Biochemist: Which surface of the target does the binder cover? The target is the addiction module toxin RelE from Rhodospirillales, and the binder is an 82-residue minibinder.

Target: MRVISKKKLRQFWEMQGRENSKTELEVWYDVTNKAQWQHFDDVKQSFGSRVDLAYGKTVFDVRNNKYRLICSIDYQRHGVLVLWIGTHKEYDELNKNKGKKLKEL

Starting binder: QALREFERLTRRLARRYPDVRPLAERMLDSYRRYRRTISPLDIVMQFYDAVDELGGVSEEAYDDLDDIYEFAVEEDRRRRRQ

Predicted complex (target, then binder):
């Protein structure tokens, strides 16, 4: 898959207090970049319990539930768009009110 | 105006990265000719494929190309809201 944008991942782990996300995000990037996903079941095979769907978006658990990565996946074009990345706490705020803010991504 | 913004982003890419300039000019030409009949996302993905066939480009060049992809996503969403 083509990950758009690796810059968004770099900007996140370069933030103060977020540096320990780097290794797991680099692993996520490497797995995703090498993958040829055709549907969500393929994503689930790659990431197991660390990936789920929410409102048509794909949500990854990074670093043992410390961080969340939200993507939109285009299976026909093999694109993975990084919509948002943050802490588990910040994700819970997005997901409040039946995912009001999460749906807007 | 979508055409103006696509031209701006593509010309910036061509100015900053001479090794992709011919491909960036072909992508812009394809957008001008086919933007009403082909998804902007398909045009940009063909450009990624052409860049990869050259043996890739710098990380900075891919970052700027990703900005063009994000523009194409937003344009595609706008067209589907009609």
């Amino acid at each position: 898959m083509r990950v758009i944008s690796k810059k968004k991942l770099r900007q996140f782990w370069e933030m103060q207090g977020r540096e320990n996300s780097k290794t797991e995000l680099e692993v996520w990037y490497d797995v995703t970049n090498k993958a040829q996903w055709q549907h969500f079941d393929d994503v689930k095979q790659s990431f197991g319990s660390r990936v789920d769907l929410a409102y048509g978006k794909t949500v990854f658990d990074v670093r043992n539930n410390k961080y969340r990565l939200i993507c939109s996946i285009d299976y026909q074009r093999h694109g993975v768009l990084v919509l948002w990345i943050g802490t588990h706490k910040e994700y819970d705020e997005l997901n409040k009110n039946k995912g009001k803010k999460l749906k807007e991504l | 105006q979508a055409l103006r913004e696509f031209e701006r982003l593509t010309r910036r890419l061509a100015r900053r990265y001479p090794d992709v300039r011919p491909l960036a000019e072909r992508m812009l030409d394809s957008y001008r000719r086919y933007r009403r009949t082909i998804s902007p996302l398909d045009i940009v993905m063909q450009f990624y494929d052409a860049v990869d066939e050259l043996g890739g480009v710098s990380e900075e060049a891919y970052d700027d190309l990703d900005d063009i992809y994000e523009f194409a996503v937003e344009e595609d969403r706008r067209r589907r809201r009609q």

Structural biologist: It covers the target's strand residues Arg2, Ile4 and Leu81, loop residues Ser5 and Arg77, and helical Lys6, Lys7 and Arg10, mostly using its third and fourth helices. All structures and outcomes here are computed, with each edit's effect inferred from a predicted complex rather than measured.

Biochemist: Take the binder edits Ser39→Ala + Leu41→Lys + Asp67→Gly + Tyr69→Trp. Ser39 hydrogen-bonds to the target's Arg77, Leu41 rests against that arginine, Asp67 pairs with its Lys7, and Tyr69 covers its Ile4.

Structural biologist: That is a large predicted loss, with no reliable placement on the target. Lysine may repel Arg77 and glycine may loosen the fourth helix, but the edits cannot be separated.

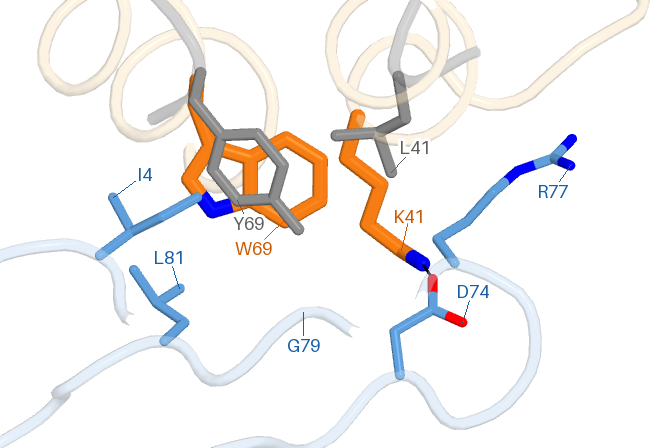
Tyr69→Trp and Leu41→Lys near the target's Ile4, Leu81 and Arg77, with old side chains gray, new ones orange and target residues blue. These views use one predicted model apiece and draw its polar contacts as dashes; the text goes by what most predictions agree on, which may be fewer bonds.

Biochemist: What about Thr10→Ala + Tyr17→His + Leu41→Val + Gly56→Asn? Only Leu41 has a steady partner, the target's Arg77.

Structural biologist: This is a better predicted binder and becomes the current lead. Val41 still leans on Arg77, the other three stay off the target, and the binder's Met45 loses its Arg77 contact. The contacts don't explain the gain.

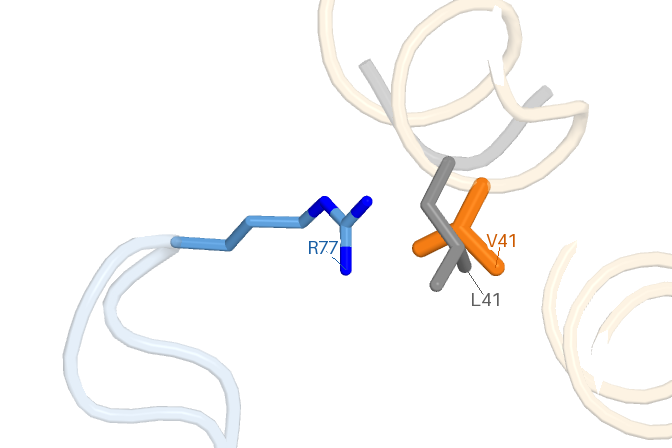
Leu41→Val beside the target's Arg77.

Biochemist: And Asp42→Arg + Asp63→Glu + Tyr69→His? Asp42 forms a salt bridge with the target's Arg77, Asp63 meets its Lys7 and Arg10, and Tyr69 its Ile4.

Structural biologist: The set is computed to be strongly unfavorable, and the pose becomes uncertain. Arg42 would put like charges together, while histidine offers Ile4 less nonpolar surface.

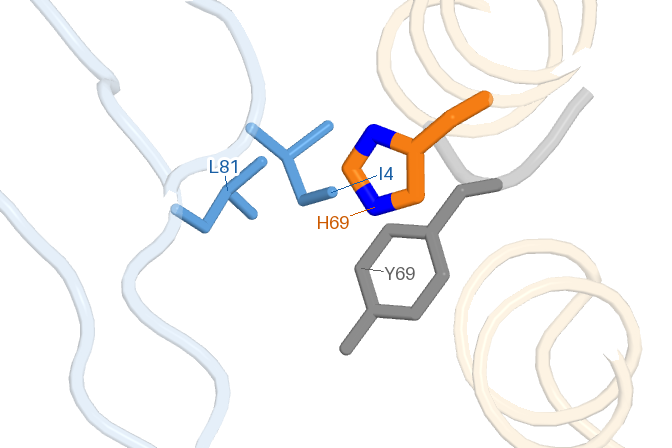
Tyr69→His near the target's Ile4 and Leu81.

Biochemist: How does Val41→Tyr + Glu59→Tyr + Asp63→Trp + Tyr69→Leu fare? Val41 and Tyr69 touch the target's Arg77 and Ile4. Glu59 bridges its Lys6 and Arg10, and Asp63 also pairs with Arg10.

Structural biologist: It is a much poorer predicted binder, without a dependable pose. Aromatic rings probably cannot replace two carboxylates facing a positively charged helix.

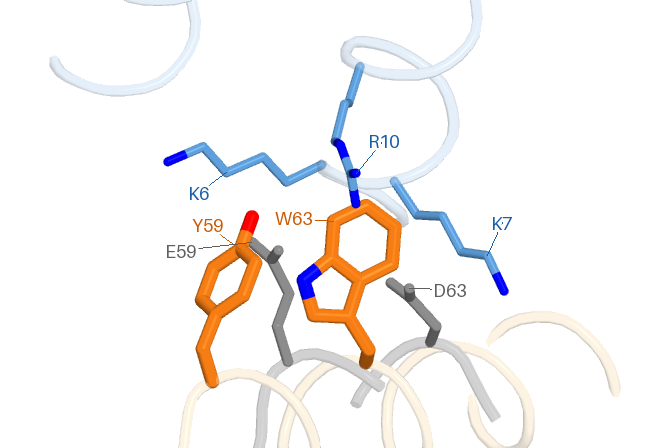
Asp63→Trp and Glu59→Tyr by the target's Lys6, Lys7 and Arg10.

Biochemist: Consider Asp52→Leu + Tyr69→Phe + Glu70→Arg. Asp52 pairs with the target's Arg2, Tyr69 and Glu70 lie against its Ile4, and Glu70 also pairs with its Lys8.

Structural biologist: The predicted loss is large, and no clear docking emerges. Two salt-bridging acids disappear and a positive charge arrives near Lys8, which may matter more than the missing tyrosine hydroxyl.

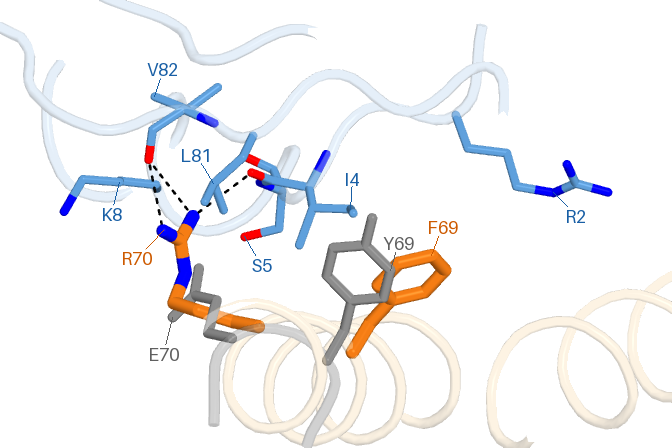
Glu70→Arg and Tyr69→Phe near the target's Ile4, Lys8 and Leu81.

Biochemist: What of Asp52→Trp + Glu59→Asp + Asp63→Gln? These acids serve the target's Arg2, its Lys6 and Arg10, and its Lys7 and Arg10, respectively.

Structural biologist: They make a far poorer predicted binder that cannot be placed with confidence. Two charges vanish, and the shorter Asp59 may not reach both partners.

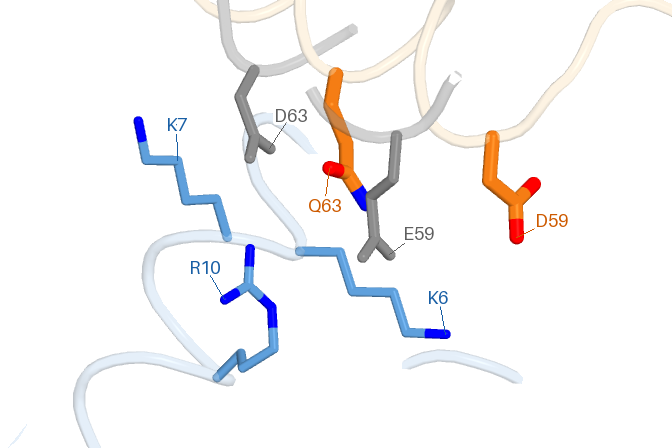
Asp63→Gln and Glu59→Asp facing the target's Lys6, Lys7 and Arg10.

Biochemist: Then Tyr34→Glu + Ala50→Leu + Asp67→Glu? The first two have no lasting target contact, while Asp67 pairs with the target's Lys7.

Structural biologist: A predicted gain, so all three enter the current lead. None of the new residues holds a steady contact, making that Lys7 salt bridge look dispensable. Better helix formation or a more negative binder might help, but the contacts give no explanation.

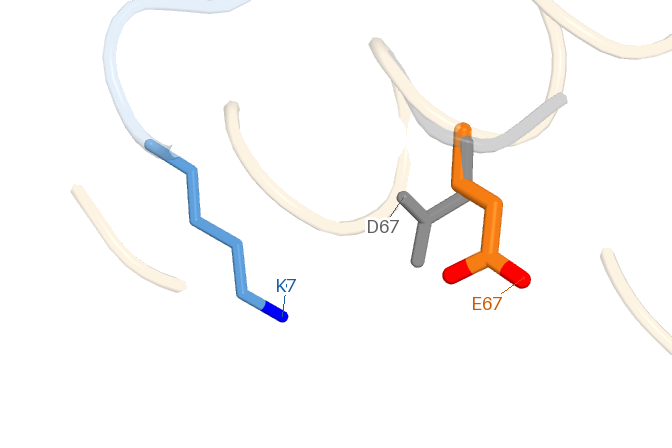
Asp67→Glu near the target's Lys7.

Biochemist: How about Tyr48→Trp + Asp63→Glu + Asp66→Glu? Tyr48 lies on the target's Arg2, Asp63 on its Lys7 and Arg10, and Asp66 on its Ile4 and Ser5.

Structural biologist: These conservative edits are computed to be very unfavorable. Trp48 adds contact with Ile4, Glu66 hydrogen-bonds to Ser5, and the binder's Met45 reaches Arg2. Glu63 keeps Arg10 but leaves Lys7, and the binder's Glu59 stops packing against Arg10. Longer side chains may disturb the fit despite the extra contacts.

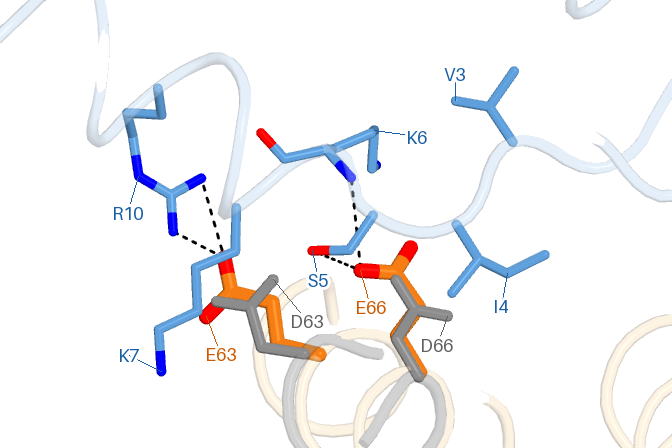
Asp66→Glu and Asp63→Glu along the target's Ile4, Ser5, Lys7 and Arg10.

Biochemist: And Tyr62→Glu + Asp63→Ser + Asp66→Val + Tyr69→Phe? Tyr62 grazes the target's Arg2, and the others cover its Lys7, Arg10, Ile4 and Ser5.

Structural biologist: That brings a heavy predicted loss and an unresolved pose. Serine cannot form the Arg10 salt bridge, and valine offers Ser5 no polar partner, so either could contribute.

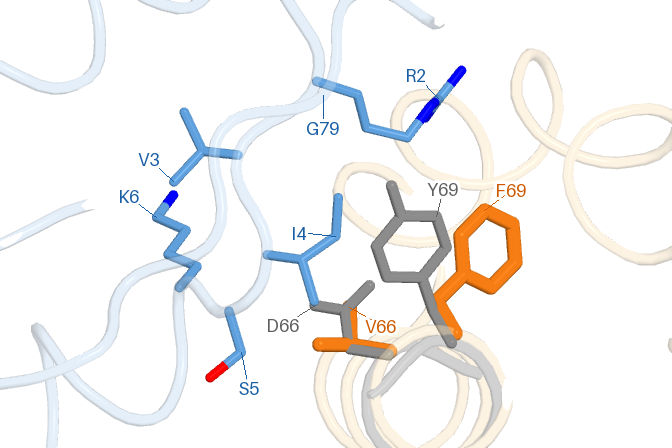
Asp66→Val and Tyr69→Phe, laid onto the earlier design's pose, near the target's Ile4 and Ser5.

Biochemist: What happens with Ser39→Glu + Asp52→Gln + Asp66→Gln + Tyr69→Ile? The old residues contact the target's Arg77, Arg2, Ile4 with Ser5, and Ile4, in that order.

Structural biologist: The design is a poorer predicted binder. Glu39 only brushes Arg77, Gln52 gives up Arg2, Gln66 keeps just Ser5, and Ile69 stays on Ile4. The binder's Met45 and Tyr48 gain contacts along the target's first strand, but its Glu59 loses Lys6. The lost polar pairings probably outweigh those additions.

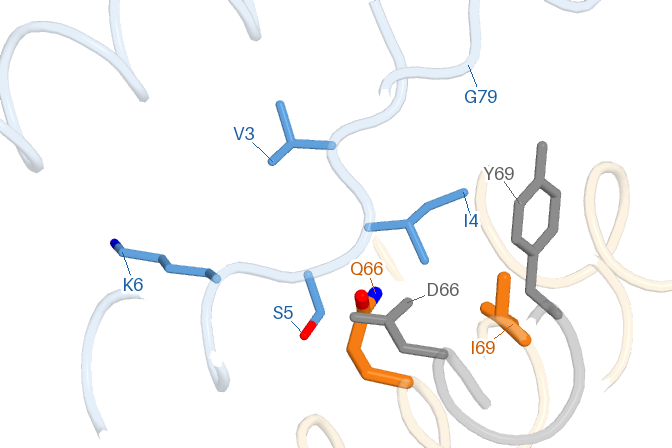
Asp66→Gln and Tyr69→Ile beside the target's Ile4 and Ser5.

Biochemist: Take Pro40→Ala + Val41→Arg + Glu70→Val + Phe71→Ala. Val41 touches the target's Arg77, Glu70 its Ile4 and Lys8, and the other two nothing consistently.

Structural biologist: Predicted binding is essentially unchanged, so the current lead stays. Arg41 pairs with the target's Asp74 but sits against the like-charged Arg77, effects that may cancel. Val70 only skims Ile4 and Leu81, suggesting the Lys8 bridge is optional.

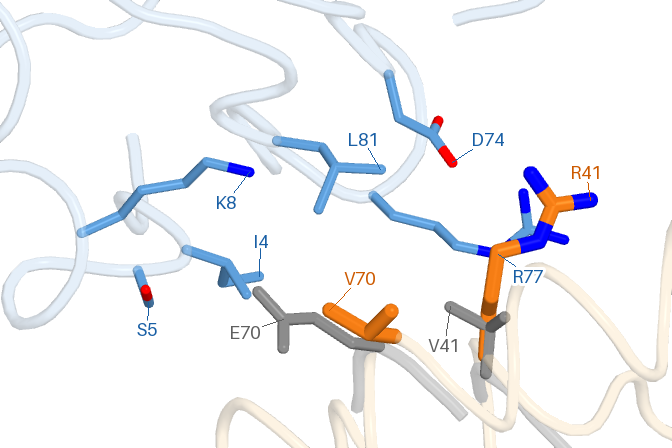
Glu70→Val and Val41→Arg with the target's Ile4, Lys8, Asp74, Arg77 and Leu81.

Biochemist: What about Tyr48→Leu + Glu59→Gln + Tyr62→Phe + Asp63→Tyr? Tyr48 and, faintly, Tyr62 touch the target's Arg2, while the acids engage its Lys6, Lys7 and Arg10.

Structural biologist: This is computed to be highly unfavorable, with no trustworthy pose. Glutamine keeps glutamate's shape without its charge, and neutralizing both partners of Arg10 is a plausible cause.

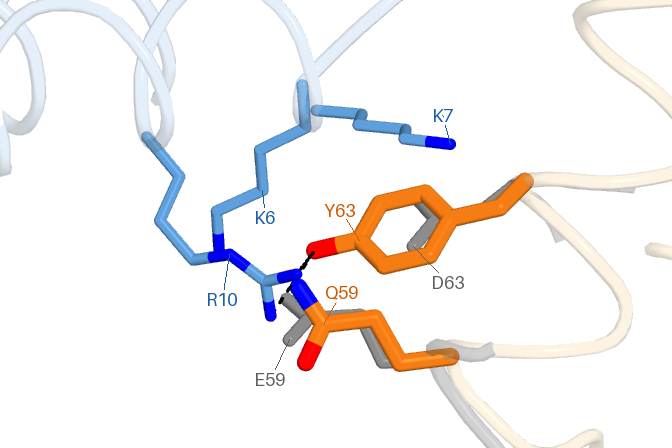
Asp63→Tyr and Glu59→Gln opposite the target's Lys6, Lys7 and Arg10.

Biochemist: And Leu3→Glu + Leu65→Ala + Arg78→Glu, in the binder's first and fourth helices? None has a steady target contact.

Structural biologist: There is no real predicted gain or loss, and they are not kept. The new residues also stay off the target. The binder's Tyr69 gains the target's Leu81, while its Asp49 loses a salt bridge to Arg2 and its Glu70 leaves Ile4. Extra negative charge alone seems insufficient.

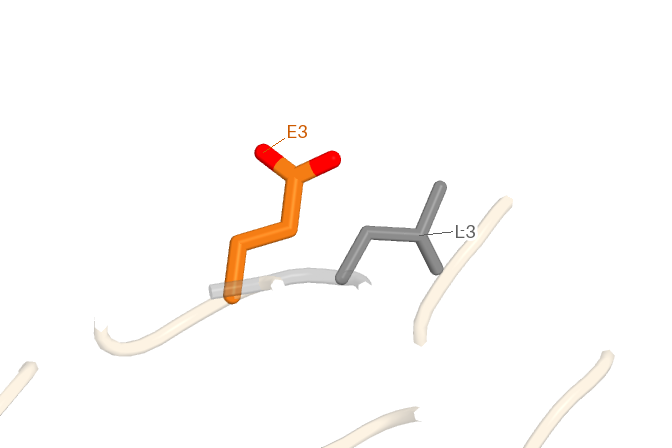
Leu3→Glu, with no target residue close enough to draw.

Biochemist: How does Ala2→Pro + Ser30→Arg + Leu65→Ala + Glu70→Val do? Only Glu70 has regular partners, the target's Ile4 and Lys8.

Structural biologist: It is a better predicted binder and takes over as the current lead. Val70 lightly touches Ile4 and Leu81, the binder's Met45 regains Arg77, and its Tyr69 extends onto Leu81. That packing may help, but Val70 and Ala65 each appeared earlier without a gain, so no single edit earns the credit.

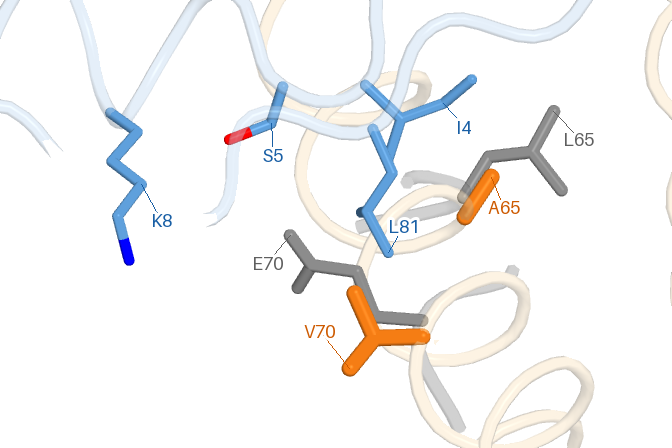
Glu70→Val and Leu65→Ala near the target's Ile4, Lys8 and Leu81.

Biochemist: Consider Met45→Ala + Glu59→Lys + Asp63→Glu. Met45 rests on the target's Arg77, Glu59 bridges its Lys6 and Arg10, and Asp63 meets its Lys7 and Arg10.

Structural biologist: The result is a large predicted loss. Glu63 retains both partners, but Ala45 loses contact and Lys59 brings positive charge close to Arg10, a likely source of repulsion. The binder's Asp49 and Tyr69 also let go of Arg2 and Leu81, respectively.

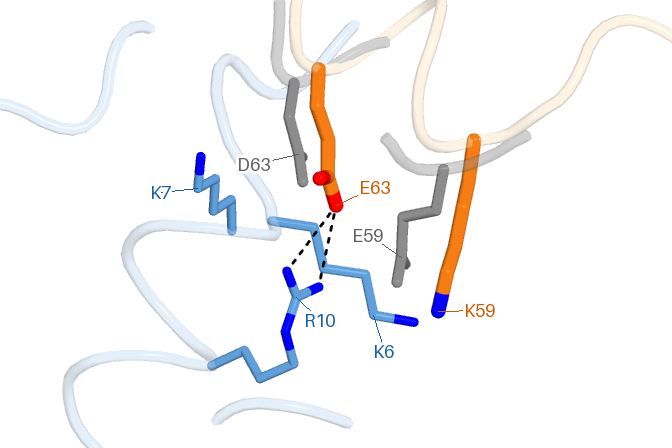
Asp63→Glu and Glu59→Lys by the target's Lys6, Lys7 and Arg10.

Biochemist: What of Asp52→Ser + Asp63→Asn + Val70→Phe + Asp76→Tyr? Asp52 and Asp63 pair with the target's Arg2 and Arg10. Val70 grazes its Ile4 and Leu81, and Asp76 its Arg77.

Structural biologist: That is a much poorer predicted binder, with its placement in doubt. Three acids are removed from a binder facing a basic surface, and even the similarly sized asparagine cannot supply a salt bridge.

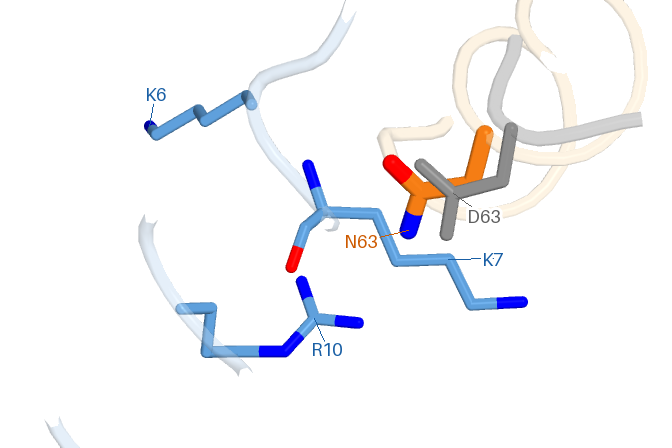
Asp63→Asn near the target's Lys6, Lys7 and Arg10.

Biochemist: And Asp52→Glu + Glu59→Gly + Tyr69→Asp? Asp52 pairs with the target's Arg2, Glu59 with its Lys6 and Arg10, and Tyr69 covers its Ile4 and Leu81.

Structural biologist: The combination is computed to be sharply unfavorable and yields no convincing pose. Glycine removes two salt bridges, and aspartate would set a charge against nonpolar side chains, both probably costly.

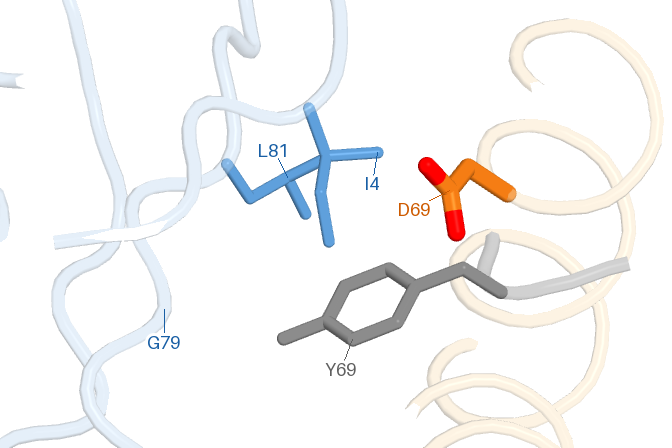
Tyr69→Asp beside the target's Ile4, Gly79 and Leu81.

Biochemist: How about Asp42→Trp + Asp49→Tyr + Asp52→Glu + Val73→Trp? Asp42 pairs with the target's Arg77, Asp49 and Asp52 with its Arg2, and Val73 brushes its Leu81.

Structural biologist: The predicted loss is large. Trp73 spreads over the target's Leu81 and Leu83, and Glu52 keeps Arg2. The binder's Tyr62 gains Arg2, and the binder's own Arg77 hydrogen-bonds to the backbone of the target's Glu104. But Trp42 merely packs against the target's Arg77, and Tyr49 abandons Arg2. The added contacts apparently cannot repay two lost salt bridges.

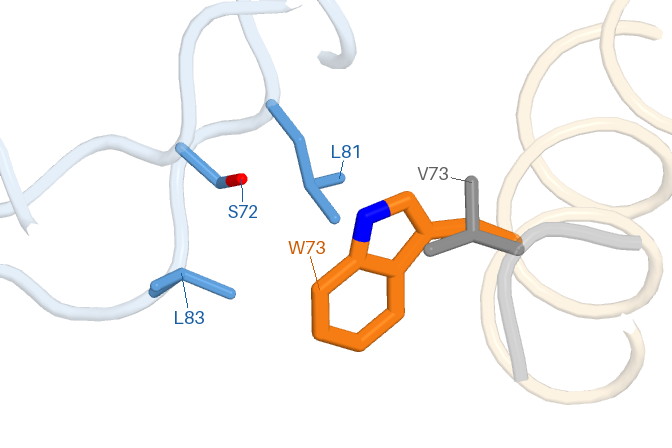
Val73→Trp near the target's Ser72, Leu81 and Leu83.

Biochemist: Which design is best overall?

Structural biologist: The current lead, a far better predicted binder than the start, with a confidently modelled interface. It carries Ala2→Pro + Thr10→Ala + Tyr17→His + Ser30→Arg + Tyr34→Glu + Leu41→Val + Ala50→Leu + Gly56→Asn + Leu65→Ala + Asp67→Glu + Glu70→Val.

Final binder: QPLREFERLARRLARRHPDVRPLAERMLDRYRRERRTISPVDIVMQFYDLVDELGNVSEEAYDDADEIYVFAVEEDRRRRRQ

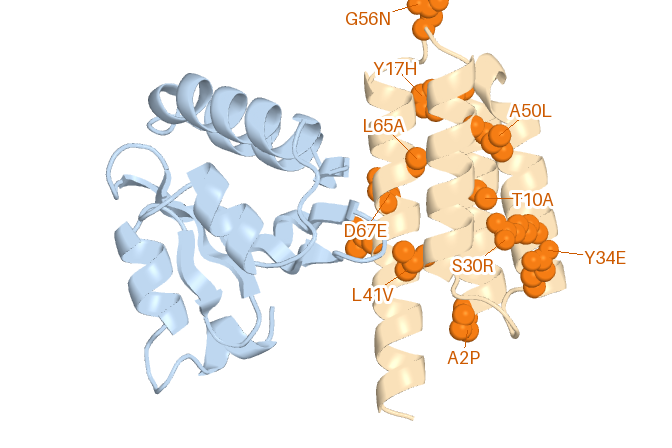
The final complex, with the target pale blue, the binder pale orange and side chains that differ from the start as orange spheres.

Biochemist: So what does this target want from a binder?

Structural biologist: The predictions favor acids facing its basic residues: the binder's Asp42 at the target's Arg77, Asp49 and Asp52 at Arg2, Glu59 at Lys6 and Arg10, and Asp63 at Lys7 and Arg10. Around these, the binder's Ser39 supplies a hydrogen bond and its Val41 and Met45 nonpolar packing to Arg77. Its Tyr48 lies on Arg2, Asp66 fits against Ile4 and Ser5, and the Tyr69 ring covers Ile4 and Leu81.

They disfavor neutralizing or reversing those acids, or trading them for aromatic bulk. Even designs that exchange aspartate and glutamate there fare poorly, as do all that replace Tyr69, though these edits always come with others. The predicted gains come from keeping that core while changing peripheral positions such as 41, 67 and 70 and residues away from the interface.